# Fitting a helical minibinder to a deoxynucleoside kinase domain

This site on a deoxynucleoside kinase domain-containing protein posed a problem of mixed chemistry. Aromatic and aliphatic patches lay among acidic and basic side chains, so a partner had to cover nonpolar surface while compensating the charges it shielded from water.

The target sequence: MLTVGGMIGAGKTTVTKLIADRLDFTAYYEDVDNNQILPLFYTATPEEQERKRYPFLLQLEFLNSRFRVIKDVLLDEQHAIMDRSIYEDHYFARINNQIGDISDVEFSIYEKLLHNMMEELEELPKKAPDLMIFLDISFEKTMERIAKRGRDFEQDEALKNYYFTLWKDYRDWVENYYDKSDVYIIDMDKYDIETSEADRQEIVSDIKQWCADRGVHV

The starting binder, of 66 residues: QRERERERLRERALRLLVMIIDRRESQLELSSSGNARRASDGGRSARAAEILSALKERARSLVAQQ

The two are predicted to dock like this:
Amino acid sequence: MLTVGGMIGAGKTTVTKLIADRLDFTAYYEDVDNNQILPLFYTATPEEQERKRYPFLLQLEFLNSRFRVIKDVLLDEQHAIMDRSIYEDHYFARINNQIGDISDVEFSIYEKLLHNMMEELEELPKKAPDLMIFLDISFEKTMERIAKRGRDFEQDEALKNYYFTLWKDYRDWVENYYDKSDVYIIDMDKYDIETSEADRQEIVSDIKQWCADRGVHV
Amino acid sequence: QRERERERLRERALRLLVMIIDRRESQLELSSSGNARRASDGGRSARAAEILSALKERARSLVAQQ
Repeated sequence: MLTVGGMIGAGKTTVTKLIADRLDFTAYYEDVDNNQILPLFYTATPEEQERKRYPFLLQLEFLNSRFRVIKDVLLDEQHAIMDRSIYEDHYFARINNQIGDISDVEFSIYEKLLHNMMEELEELPKKAPDLMIFLDISFEKTMERIAKRGRDFEQDEALKNYYFTLWKDYRDWVENYYDKSDVYIIDMDKYDIETSEADRQEIVSDIKQWCADRGVHV
Repeated sequence: QRERERERLRERALRLLVMIIDRRESQLELSSSGNARRASDGGRSARAAEILSALKERARSLVAQQ
């Protein structure tokens, strides 16, 4: 199983599709529409969301949804690629705890549940990812890409601050704390995969060679 | 004091919404790929674009409350 990691705006979905299409991987994705809390975000006030602990409930729904996809991948025996991983969900949950959106007790419960879920996978074949493809990007470039895709609400200063908080420790976490697979880092400041076929082909060729060298699906 | 707390809660609600929107957009984009598979307990995606539009409108409303 391959995973594609990185910041919002790094190009994860584009790279996921590119690898799936050109190297014959199946892109597995979650069904967030089956989330019981999702309709309540249409009408709930920020105060109501806090009173009912929606920040924590959302983290649990994301964890459960991601775990469902992982089980499907392991049982289907397909050559799978996913846009992000359960370990990045954990990284984001840790950041949300650090900024106070999730309490220390809530985050402790989250981590115990994650640990129990991951212990179940240790009894199955093919339990860990073979590779994380990490899309490294400068903060300036990721904000440029977010602006280009026309999400007008993402120009809010508080959201830009949140994005910087997610961004600033992410590469360090991948290099120094993520230990579940090998990591292949792609410098997304270097590449323009939307407009350059040469850049797309270089990324595809690099990943294909990595897989061939290790006997992972070609 | 109360104004600062309301602003903190507005910002938290925005943080939640952008994470939902990001995951939802990825799912919609992947669902159009020829080599893609939805999780086995997933329902139909017929309402997916409508839900995403509603979430984005909610985010715009929260930004406008500044």

The binder's long first helix ran along the site, and a loop led to a second helix beside target Tyr42 and Phe153. Structures and outcomes alike were computed rather than measured, with each change judged by how a structure prediction model rated the interface. Every mutant was made from, and compared with, the best design so far, called the incumbent.

## Mutant 1: p.Asn35Lys/p.Ala54Arg

Binder loop residue Asn35 had hydrogen-bonded to the target backbone at Ala20 and Ala27, while Ala54, in the second helix, rested on target Tyr42. Predicted binding stayed about the same, and the starting design remained the incumbent. Lys35 kept the Ala27 bond and gained a salt bridge to target Asp24, perhaps too exposed to add much. Arg54 still met Tyr42.

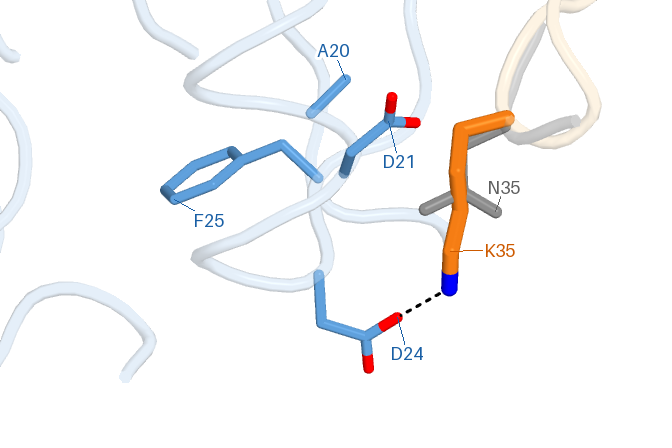
Binder p.Asn35Lys, with the old side chain gray, the new one orange, and target Ala20, Asp21, Asp24 and Phe25 blue. Throughout, dashed lines are the polar contacts of just the one model drawn; the description keeps to bonds found in a majority of the models.

## Mutant 2: p.Arg12Ser/p.Lys56Glu

In the binder's first helix, Arg12 had paired with target Glu50 and Asp101; in the second, Lys56 lay against target Phe153. The substitutions had little effect on predicted binding. Ser12 hydrogen-bonded to Asp101, Glu56 paired with target Arg151, and binder Arg8 took over Glu50, which may have offset the lost salt bridges.

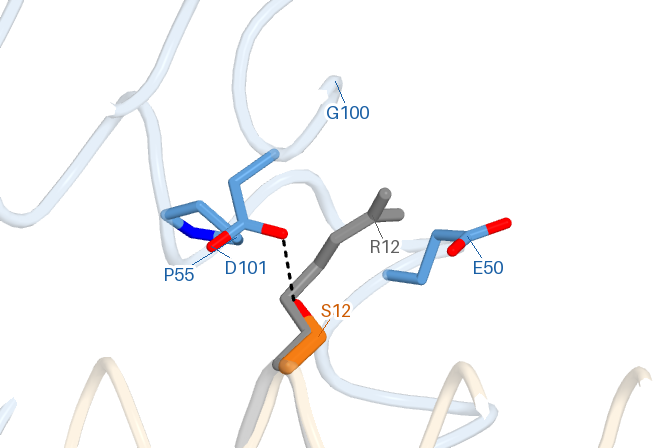
Binder p.Arg12Ser beside target Glu50, Pro55 and Asp101.

## Mutant 3: p.Ile20Met/p.Ala54Arg/p.Glu57Arg

Binder Ile20, in the first helix, had occupied a hydrophobic patch formed by target Leu38, Phe41 and Leu58. Binder Ala54 touched target Tyr42, and Glu57 had no steady partner. Modelled binding was essentially unchanged. Met20 also reached target Phe62, Arg54 stayed on Tyr42, and Arg57 remained free. The patch apparently accepted a flexible nonpolar chain in place of a branched one.

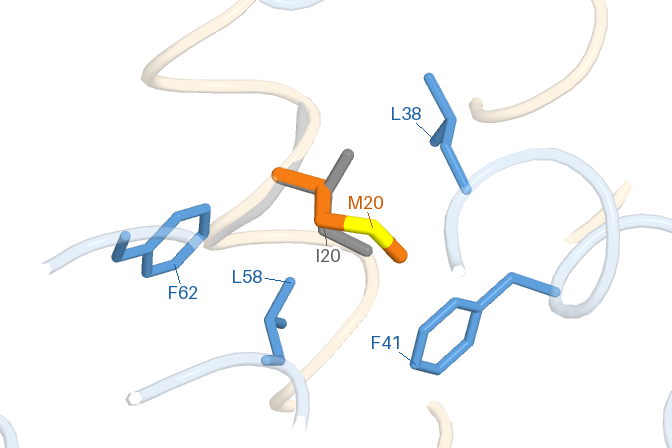
Binder p.Ile20Met among target Leu38, Phe41, Leu58 and Phe62.

## Mutant 4: p.Ile20Ala/p.Arg24Glu/p.Asp41Ser

Binder Ile20 had covered that same patch, Arg24 grazed target Val32 and Asp33, and the binder's loop residue Asp41 made no lasting contact. Binding was predicted neither to strengthen nor to weaken. Ala20 scarcely reached the patch, but Glu24 settled against target Val32 and Leu38, and Ser41 hydrogen-bonded to target Asp31, possibly in compensation.

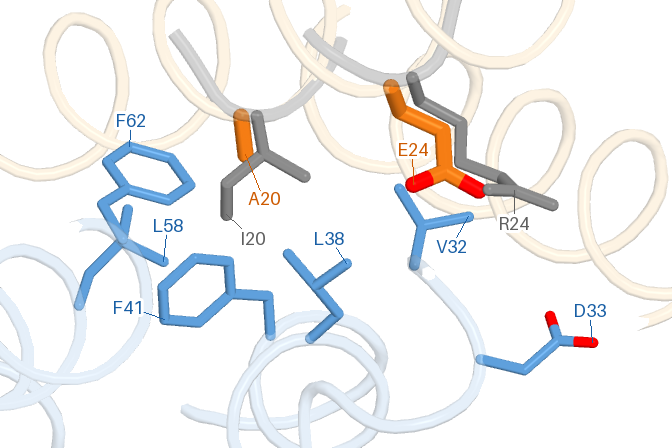
Binder p.Ile20Ala/p.Arg24Glu with target Val32, Asp33, Leu38 and Leu58.

## Mutant 5: p.Leu17Asn/p.Lys56Asp

Binder Leu17 and Lys56 had leaned on target Phe41 and Phe153, respectively. The prediction came out level with the incumbent. In a shifted pose, Asn17 retained Phe41 and hydrogen-bonded to target Tyr42, while Asp56 left Phe153. The new bond may have helped accommodate a polar amide beside aromatic rings.

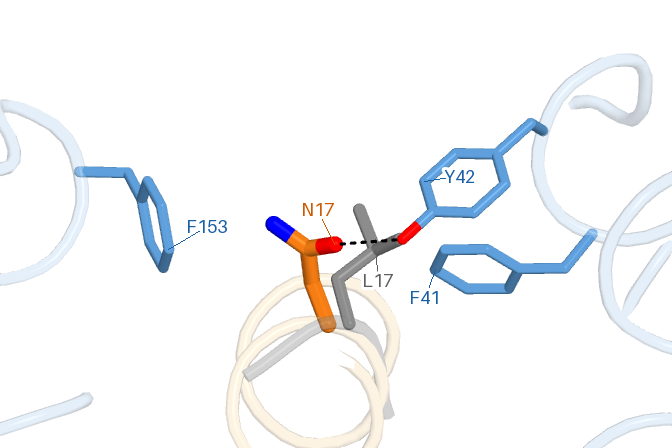
Binder p.Leu17Asn near target Phe41, Tyr42 and Phe153.

## Mutant 6: p.Val18Ala/p.Arg44Met/p.Ala54Arg

In the binder's first helix, Val18 had sat among target Phe153, Leu159 and Tyr163. Binder Arg44 brushed target Asp33 from the loop, and Ala54 touched target Tyr42. This combination was predicted to strengthen binding and became the incumbent.

Ala18 kept Leu159 and Tyr163, Met44 had no steady partner, and Arg54 lay on Tyr42. A smaller side chain at position 18 may have let the helix seat more comfortably. Arg54 had already appeared in mutants that brought no gain, but none of these substitutions was tested alone.

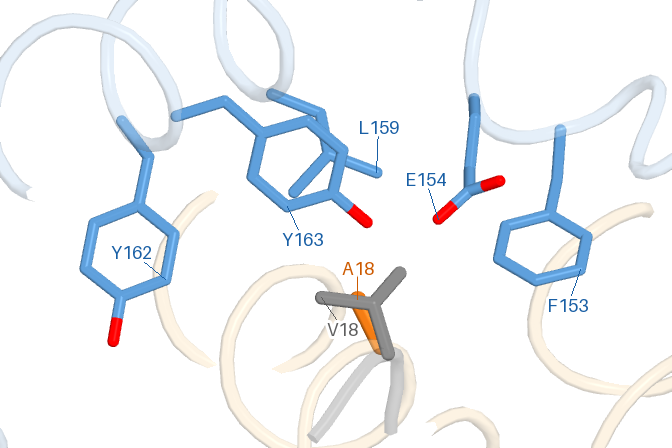
Binder p.Val18Ala facing target Phe153, Leu159 and Tyr163.

## Mutant 7: p.Leu16Val/p.Ile21Trp/p.Ala39Met

Binder Leu16 had nestled among target Phe41, Tyr54, Pro55 and Leu58. Binder Ile21 met target Phe153, and Ala39 skimmed target Tyr29 from the loop. Predicted binding weakened. Val16 lost Tyr54 and Leu58, Trp21 added target Arg151, and Met39 found no partner. Valine, short and poorly suited to helices, may have underfilled its site, although the bulky tryptophan could also have contributed.

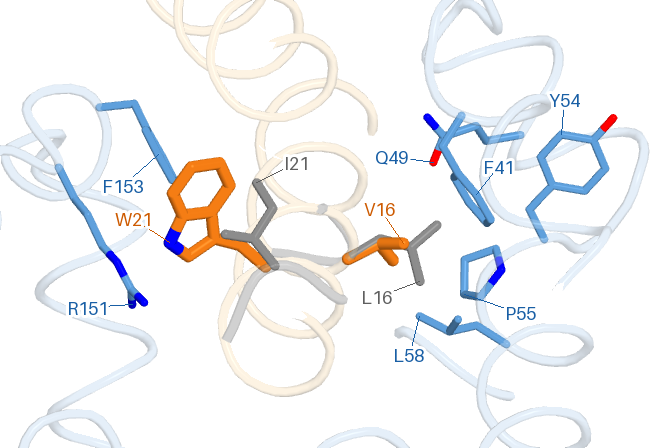
Binder p.Leu16Val/p.Ile21Trp with target Phe41, Tyr54, Leu58, Arg151 and Phe153.

## Mutant 8: p.Ala18Gly/p.Leu62Val

The methyl group of binder Ala18 had touched target Leu159 and Tyr163, and Leu62, in the second helix, had covered target Pro46. Trimming both was predicted to weaken binding. Gly18 hardly reached its neighbours, and Val62 lost Pro46. Reduced nonpolar contact and glycine's tendency to loosen helices were both plausible causes.

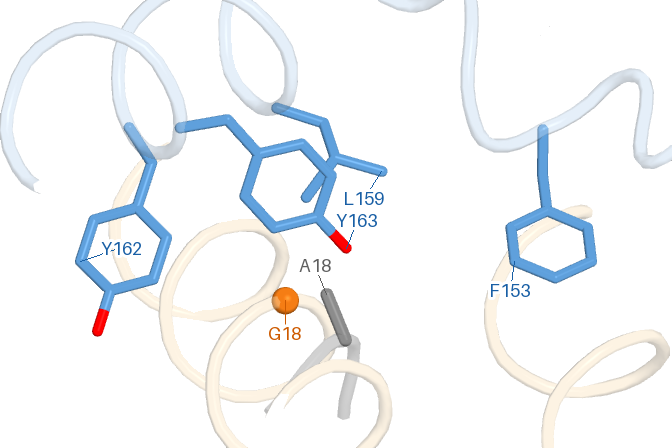
Binder p.Ala18Gly beside target Leu159, Tyr162 and Tyr163.

## Mutant 9: p.Arg10Asn/p.Arg15Lys/p.Asn35Ile

Binder Arg10 had formed a salt bridge with target Asp156, while Arg15 paired with target Asp101 and lay along Ile99 and Tyr162. Binder Asn35 held the target backbone at Ala20 and Ala27. The model predicted weaker binding. Asn10 lost its salt bridge, Lys15 retained only Tyr162, and Ile35 lost steady contact. The missing polar interactions probably mattered, though their shares could not be separated.

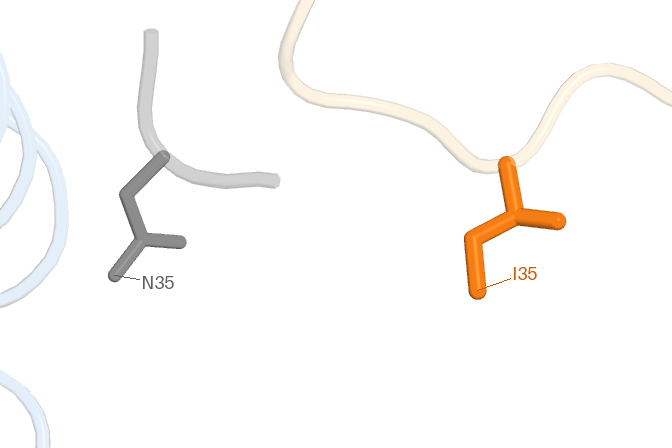
Binder p.Asn35Ile, with the old binder laid onto the new pose and no target residue near enough to draw.

## Mutant 10: p.Ile20Trp/p.Gln66Tyr

Binder Ile20 had contacted target Leu38, Phe41 and Leu58, and the binder's terminal Gln66 hydrogen-bonded to target Asp156. Binding was computed to weaken. Trp20 extended to target Glu61 and Phe62, but Tyr66 lost the hydrogen bond, and binder Leu17, Ser26 and Leu30 each gave up contacts. The large indole may have nudged the first helix out of place.

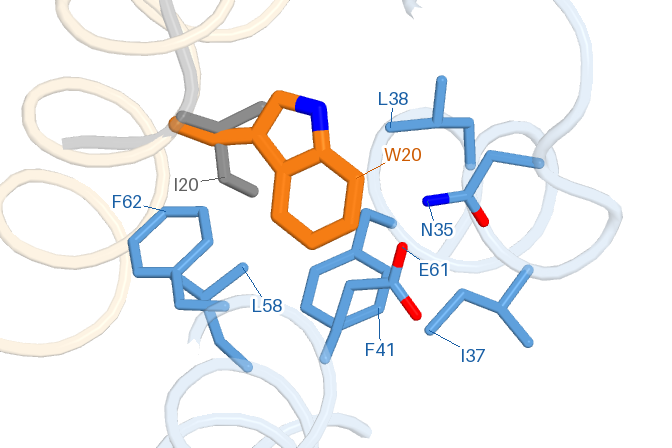
Binder p.Ile20Trp among target Leu38, Phe41, Leu58, Glu61 and Phe62.

## Mutant 11: p.Gly43Ile/p.Arg58Tyr

Binder loop residue Gly43 had lightly touched target Asp33. In the second helix, Arg58 lay on target Tyr42 and hydrogen-bonded to the backbone of target Ala44. No appreciable change in binding was predicted. Ile43 went unpartnered, while Tyr58 preserved the arginine's contacts and added target Phe41 and Gln49. Losses elsewhere, including binder Arg12's salt bridge to target Asp101, may have cancelled these gains.

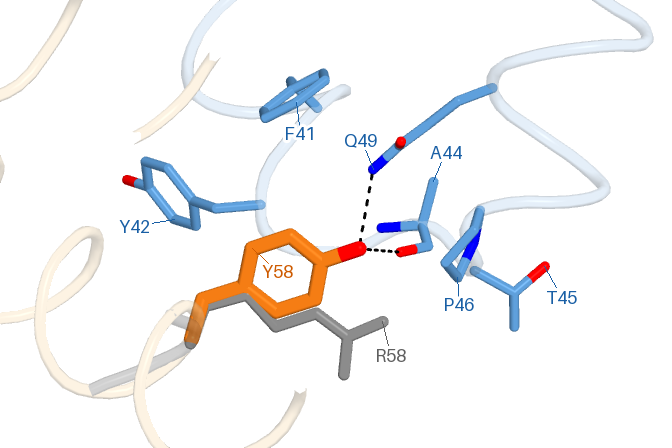
Binder p.Arg58Tyr near target Phe41, Tyr42, Ala44 and Gln49.

## Mutant 12: p.Arg54Gly/p.Arg58Leu

Both binder arginines had rested on target Tyr42, with Arg58 also bonding to the backbone of target Ala44. Replacing them weakened predicted binding. Gly54 only grazed Tyr42, and Leu58 met target Phe41 instead, without the hydrogen bond. Uncovering the tyrosine and placing glycine within the second helix were likely costs.

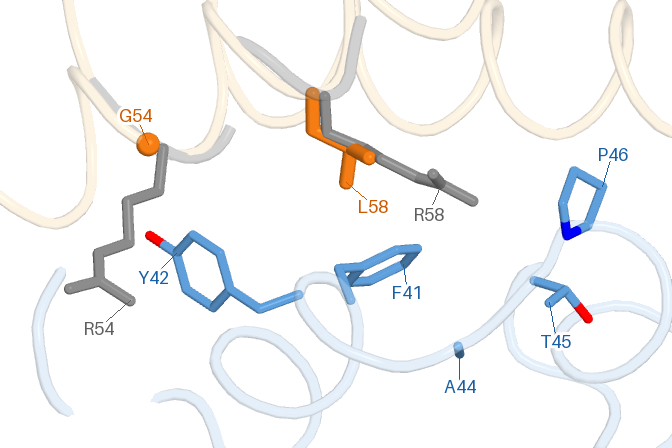
Binder p.Arg54Gly/p.Arg58Leu beside target Phe41, Tyr42 and Ala44.

## Mutant 13: p.Ala18Tyr/p.Ile20Val/p.Asn35Lys

Binder Ala18 had fitted against target Leu159 and Tyr163, binder Ile20 covered its hydrophobic patch, and Asn35 tied the loop to the target backbone. Weaker binding was predicted. Tyr18 contacted target Phe153, Glu154 and Leu159, while binder Leu14 lost its partners, suggesting crowding. Val20 kept only target Leu58, and Lys35 again paired with target Asp24.

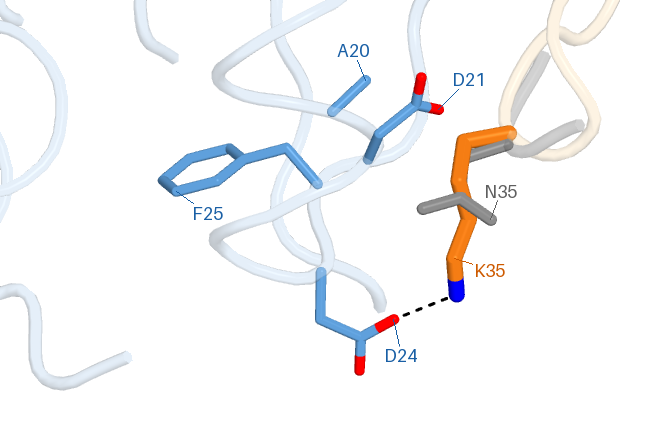
Binder p.Asn35Lys near target Ala20, Asp21 and Asp24.

## Mutant 14: p.Asn35Lys/p.Arg37Pro

Binder loop residues Asn35 and Arg37 had both made backbone hydrogen bonds to target Ala27, and they also contacted target Ala20 and Tyr28, respectively. The pair was predicted to strengthen binding and was carried forward as the incumbent.

Lys35 merely touched Ala20, Pro37 had no steady partner, and binder Glu29 gained a salt bridge to target Lys17. These contacts did not readily explain the gain. Lys35 had brought no improvement in earlier combinations, so proline's stiffening of the loop, alone or together with the lysine, was a possible cause.

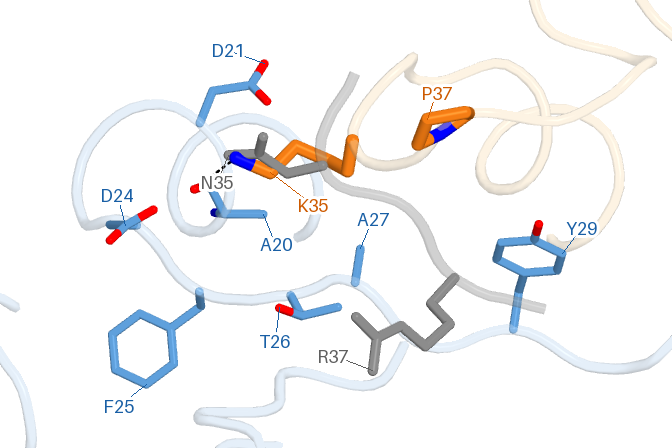
Binder p.Asn35Lys/p.Arg37Pro with target Ala20, Asp24, Ala27 and Tyr29.

## Mutant 15: p.Leu16Gln/p.Ile20Met

Binder Leu16 had contacted target Phe41, Tyr54, Pro55 and Leu58, sharing Phe41 and Leu58 with binder Ile20. Predicted binding held steady. Gln16 kept Phe41 and Pro55 and hydrogen-bonded to target Asp101, while Met20 added target Leu38. Unlike valine, glutamine may have repaid its lost nonpolar contacts with a polar one.

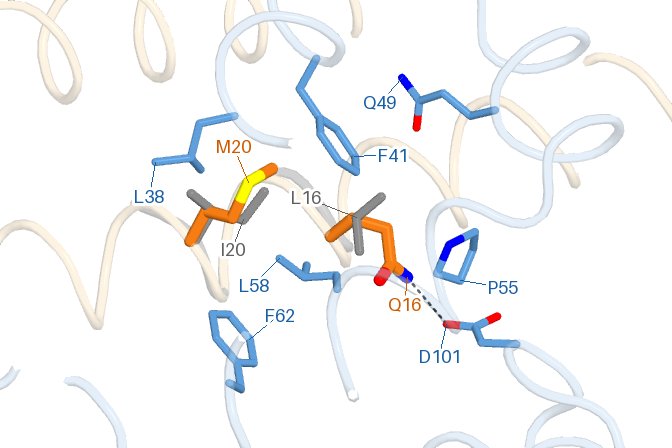
Binder p.Leu16Gln/p.Ile20Met among target Leu38, Phe41, Pro55, Leu58 and Asp101.

## Mutant 16: p.Leu16Gln/p.Val63Ala

Binder Leu16 had filled the same site, and Val63, late in the second helix, touched target Phe153 and Asp156. The mutant roughly matched the incumbent in predicted binding. Gln16 again bonded to target Asp101, and Ala63 retained Phe153. Tolerance of glutamine therefore did not seem to require Met20.

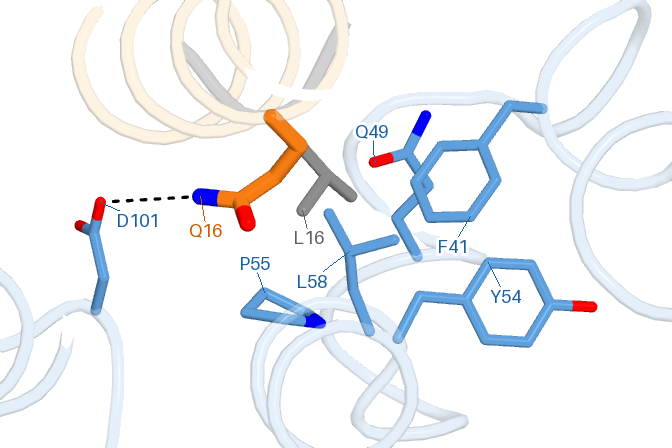
Binder p.Leu16Gln beside target Phe41, Tyr54, Pro55 and Asp101.

## Mutant 17: p.Arg12Ser/p.Arg23Phe/p.Leu28Val

Binder Arg12 had paired with target Glu50 and Asp101. Further along the first helix, Arg23 bridged target Glu30 and Asp89 and engaged both the surface and backbone of target Phe62, while binder Leu28 brushed target Val32. The substitutions were predicted to weaken binding. Ser12 bonded to Asp101, Val28 was free, and Phe23 touched Glu30 and Phe62 without offering any charge. Because Ser12 had been tolerated earlier, losing Arg23 was the likeliest cause.

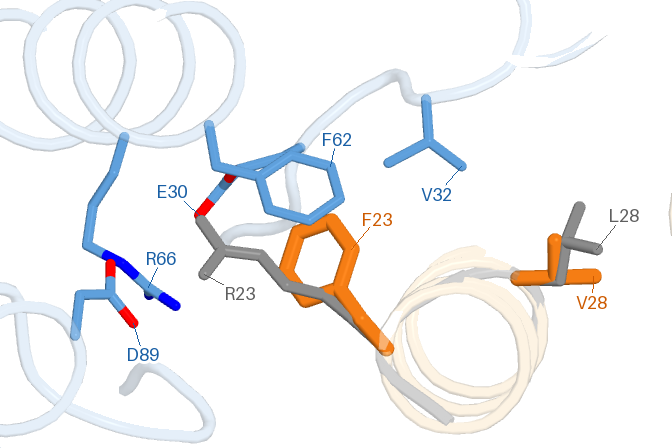
Binder p.Arg23Phe/p.Leu28Val with target Glu30, Val32, Phe62 and Asp89.

## Mutant 18: p.Ile20Ala/p.Arg23Val

Binder Ile20 had rested on target Phe41 and Leu58, and Arg23 had bridged target Glu30 and Asp89. Predicted binding weakened sharply. Val23 retained only target Phe62, Ala20 made glancing contacts, and binder Met19 lost target Phe92 and Tyr162. Ala20 had been tolerated in another combination, pointing again to the missing arginine, although shrinking neighbouring side chains together may have compounded the loss.

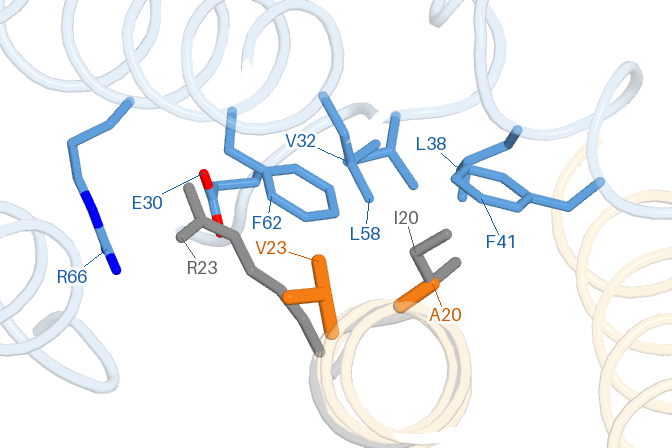
Binder p.Ile20Ala/p.Arg23Val near target Glu30, Phe41, Leu58 and Phe62.

## The final design

Mutant 14 was the best design overall. It carried p.Val18Ala/p.Asn35Lys/p.Arg37Pro/p.Arg44Met/p.Ala54Arg and was predicted to bind more strongly than the starting design, with a confidently modelled interface.

Its sequence: QRERERERLRERALRLLAMIIDRRESQLELSSSGKAPRASDGGMSARAAEILSRLKERARSLVAQQ

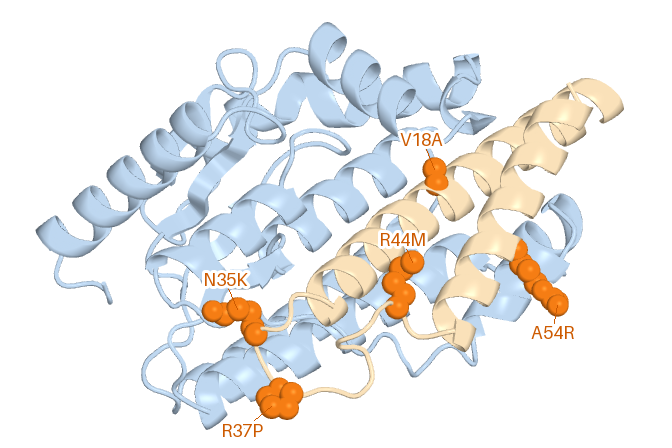
The whole final complex, with the target pale blue, the binder pale orange, and side chains that differ from the start as orange spheres.

## What the target asked of a binder

The predictions favored a first helix that matched the site's mixed chemistry, although substitutions always came in groups and individual roles remained inferences. The clearest preference was for arginine at binder position 23, facing target Glu30 and Asp89. Binder Arg10 and Arg15 met other acids, Asp22 paired with target Arg84, Arg149 and Arg151, and binder Met19 covered target Phe92 and Tyr162.

Size mattered between these charges. Alanine suited binder position 18, leucine or glutamine suited 16, and isoleucine or methionine suited 20. In the second helix, the predictions favored keeping target Tyr42 covered, with arginine or tyrosine at binder position 58. The loop did best with Lys35 and Pro37 together, despite making fewer contacts.

The substitutions to avoid were those that accompanied weaker predicted binding: glycine or tyrosine at 18, valine at 16, tryptophan at 20 or 21, glycine at 54 with leucine at 58, removal of Arg10 and Arg15, and above all a nonpolar side chain at 23.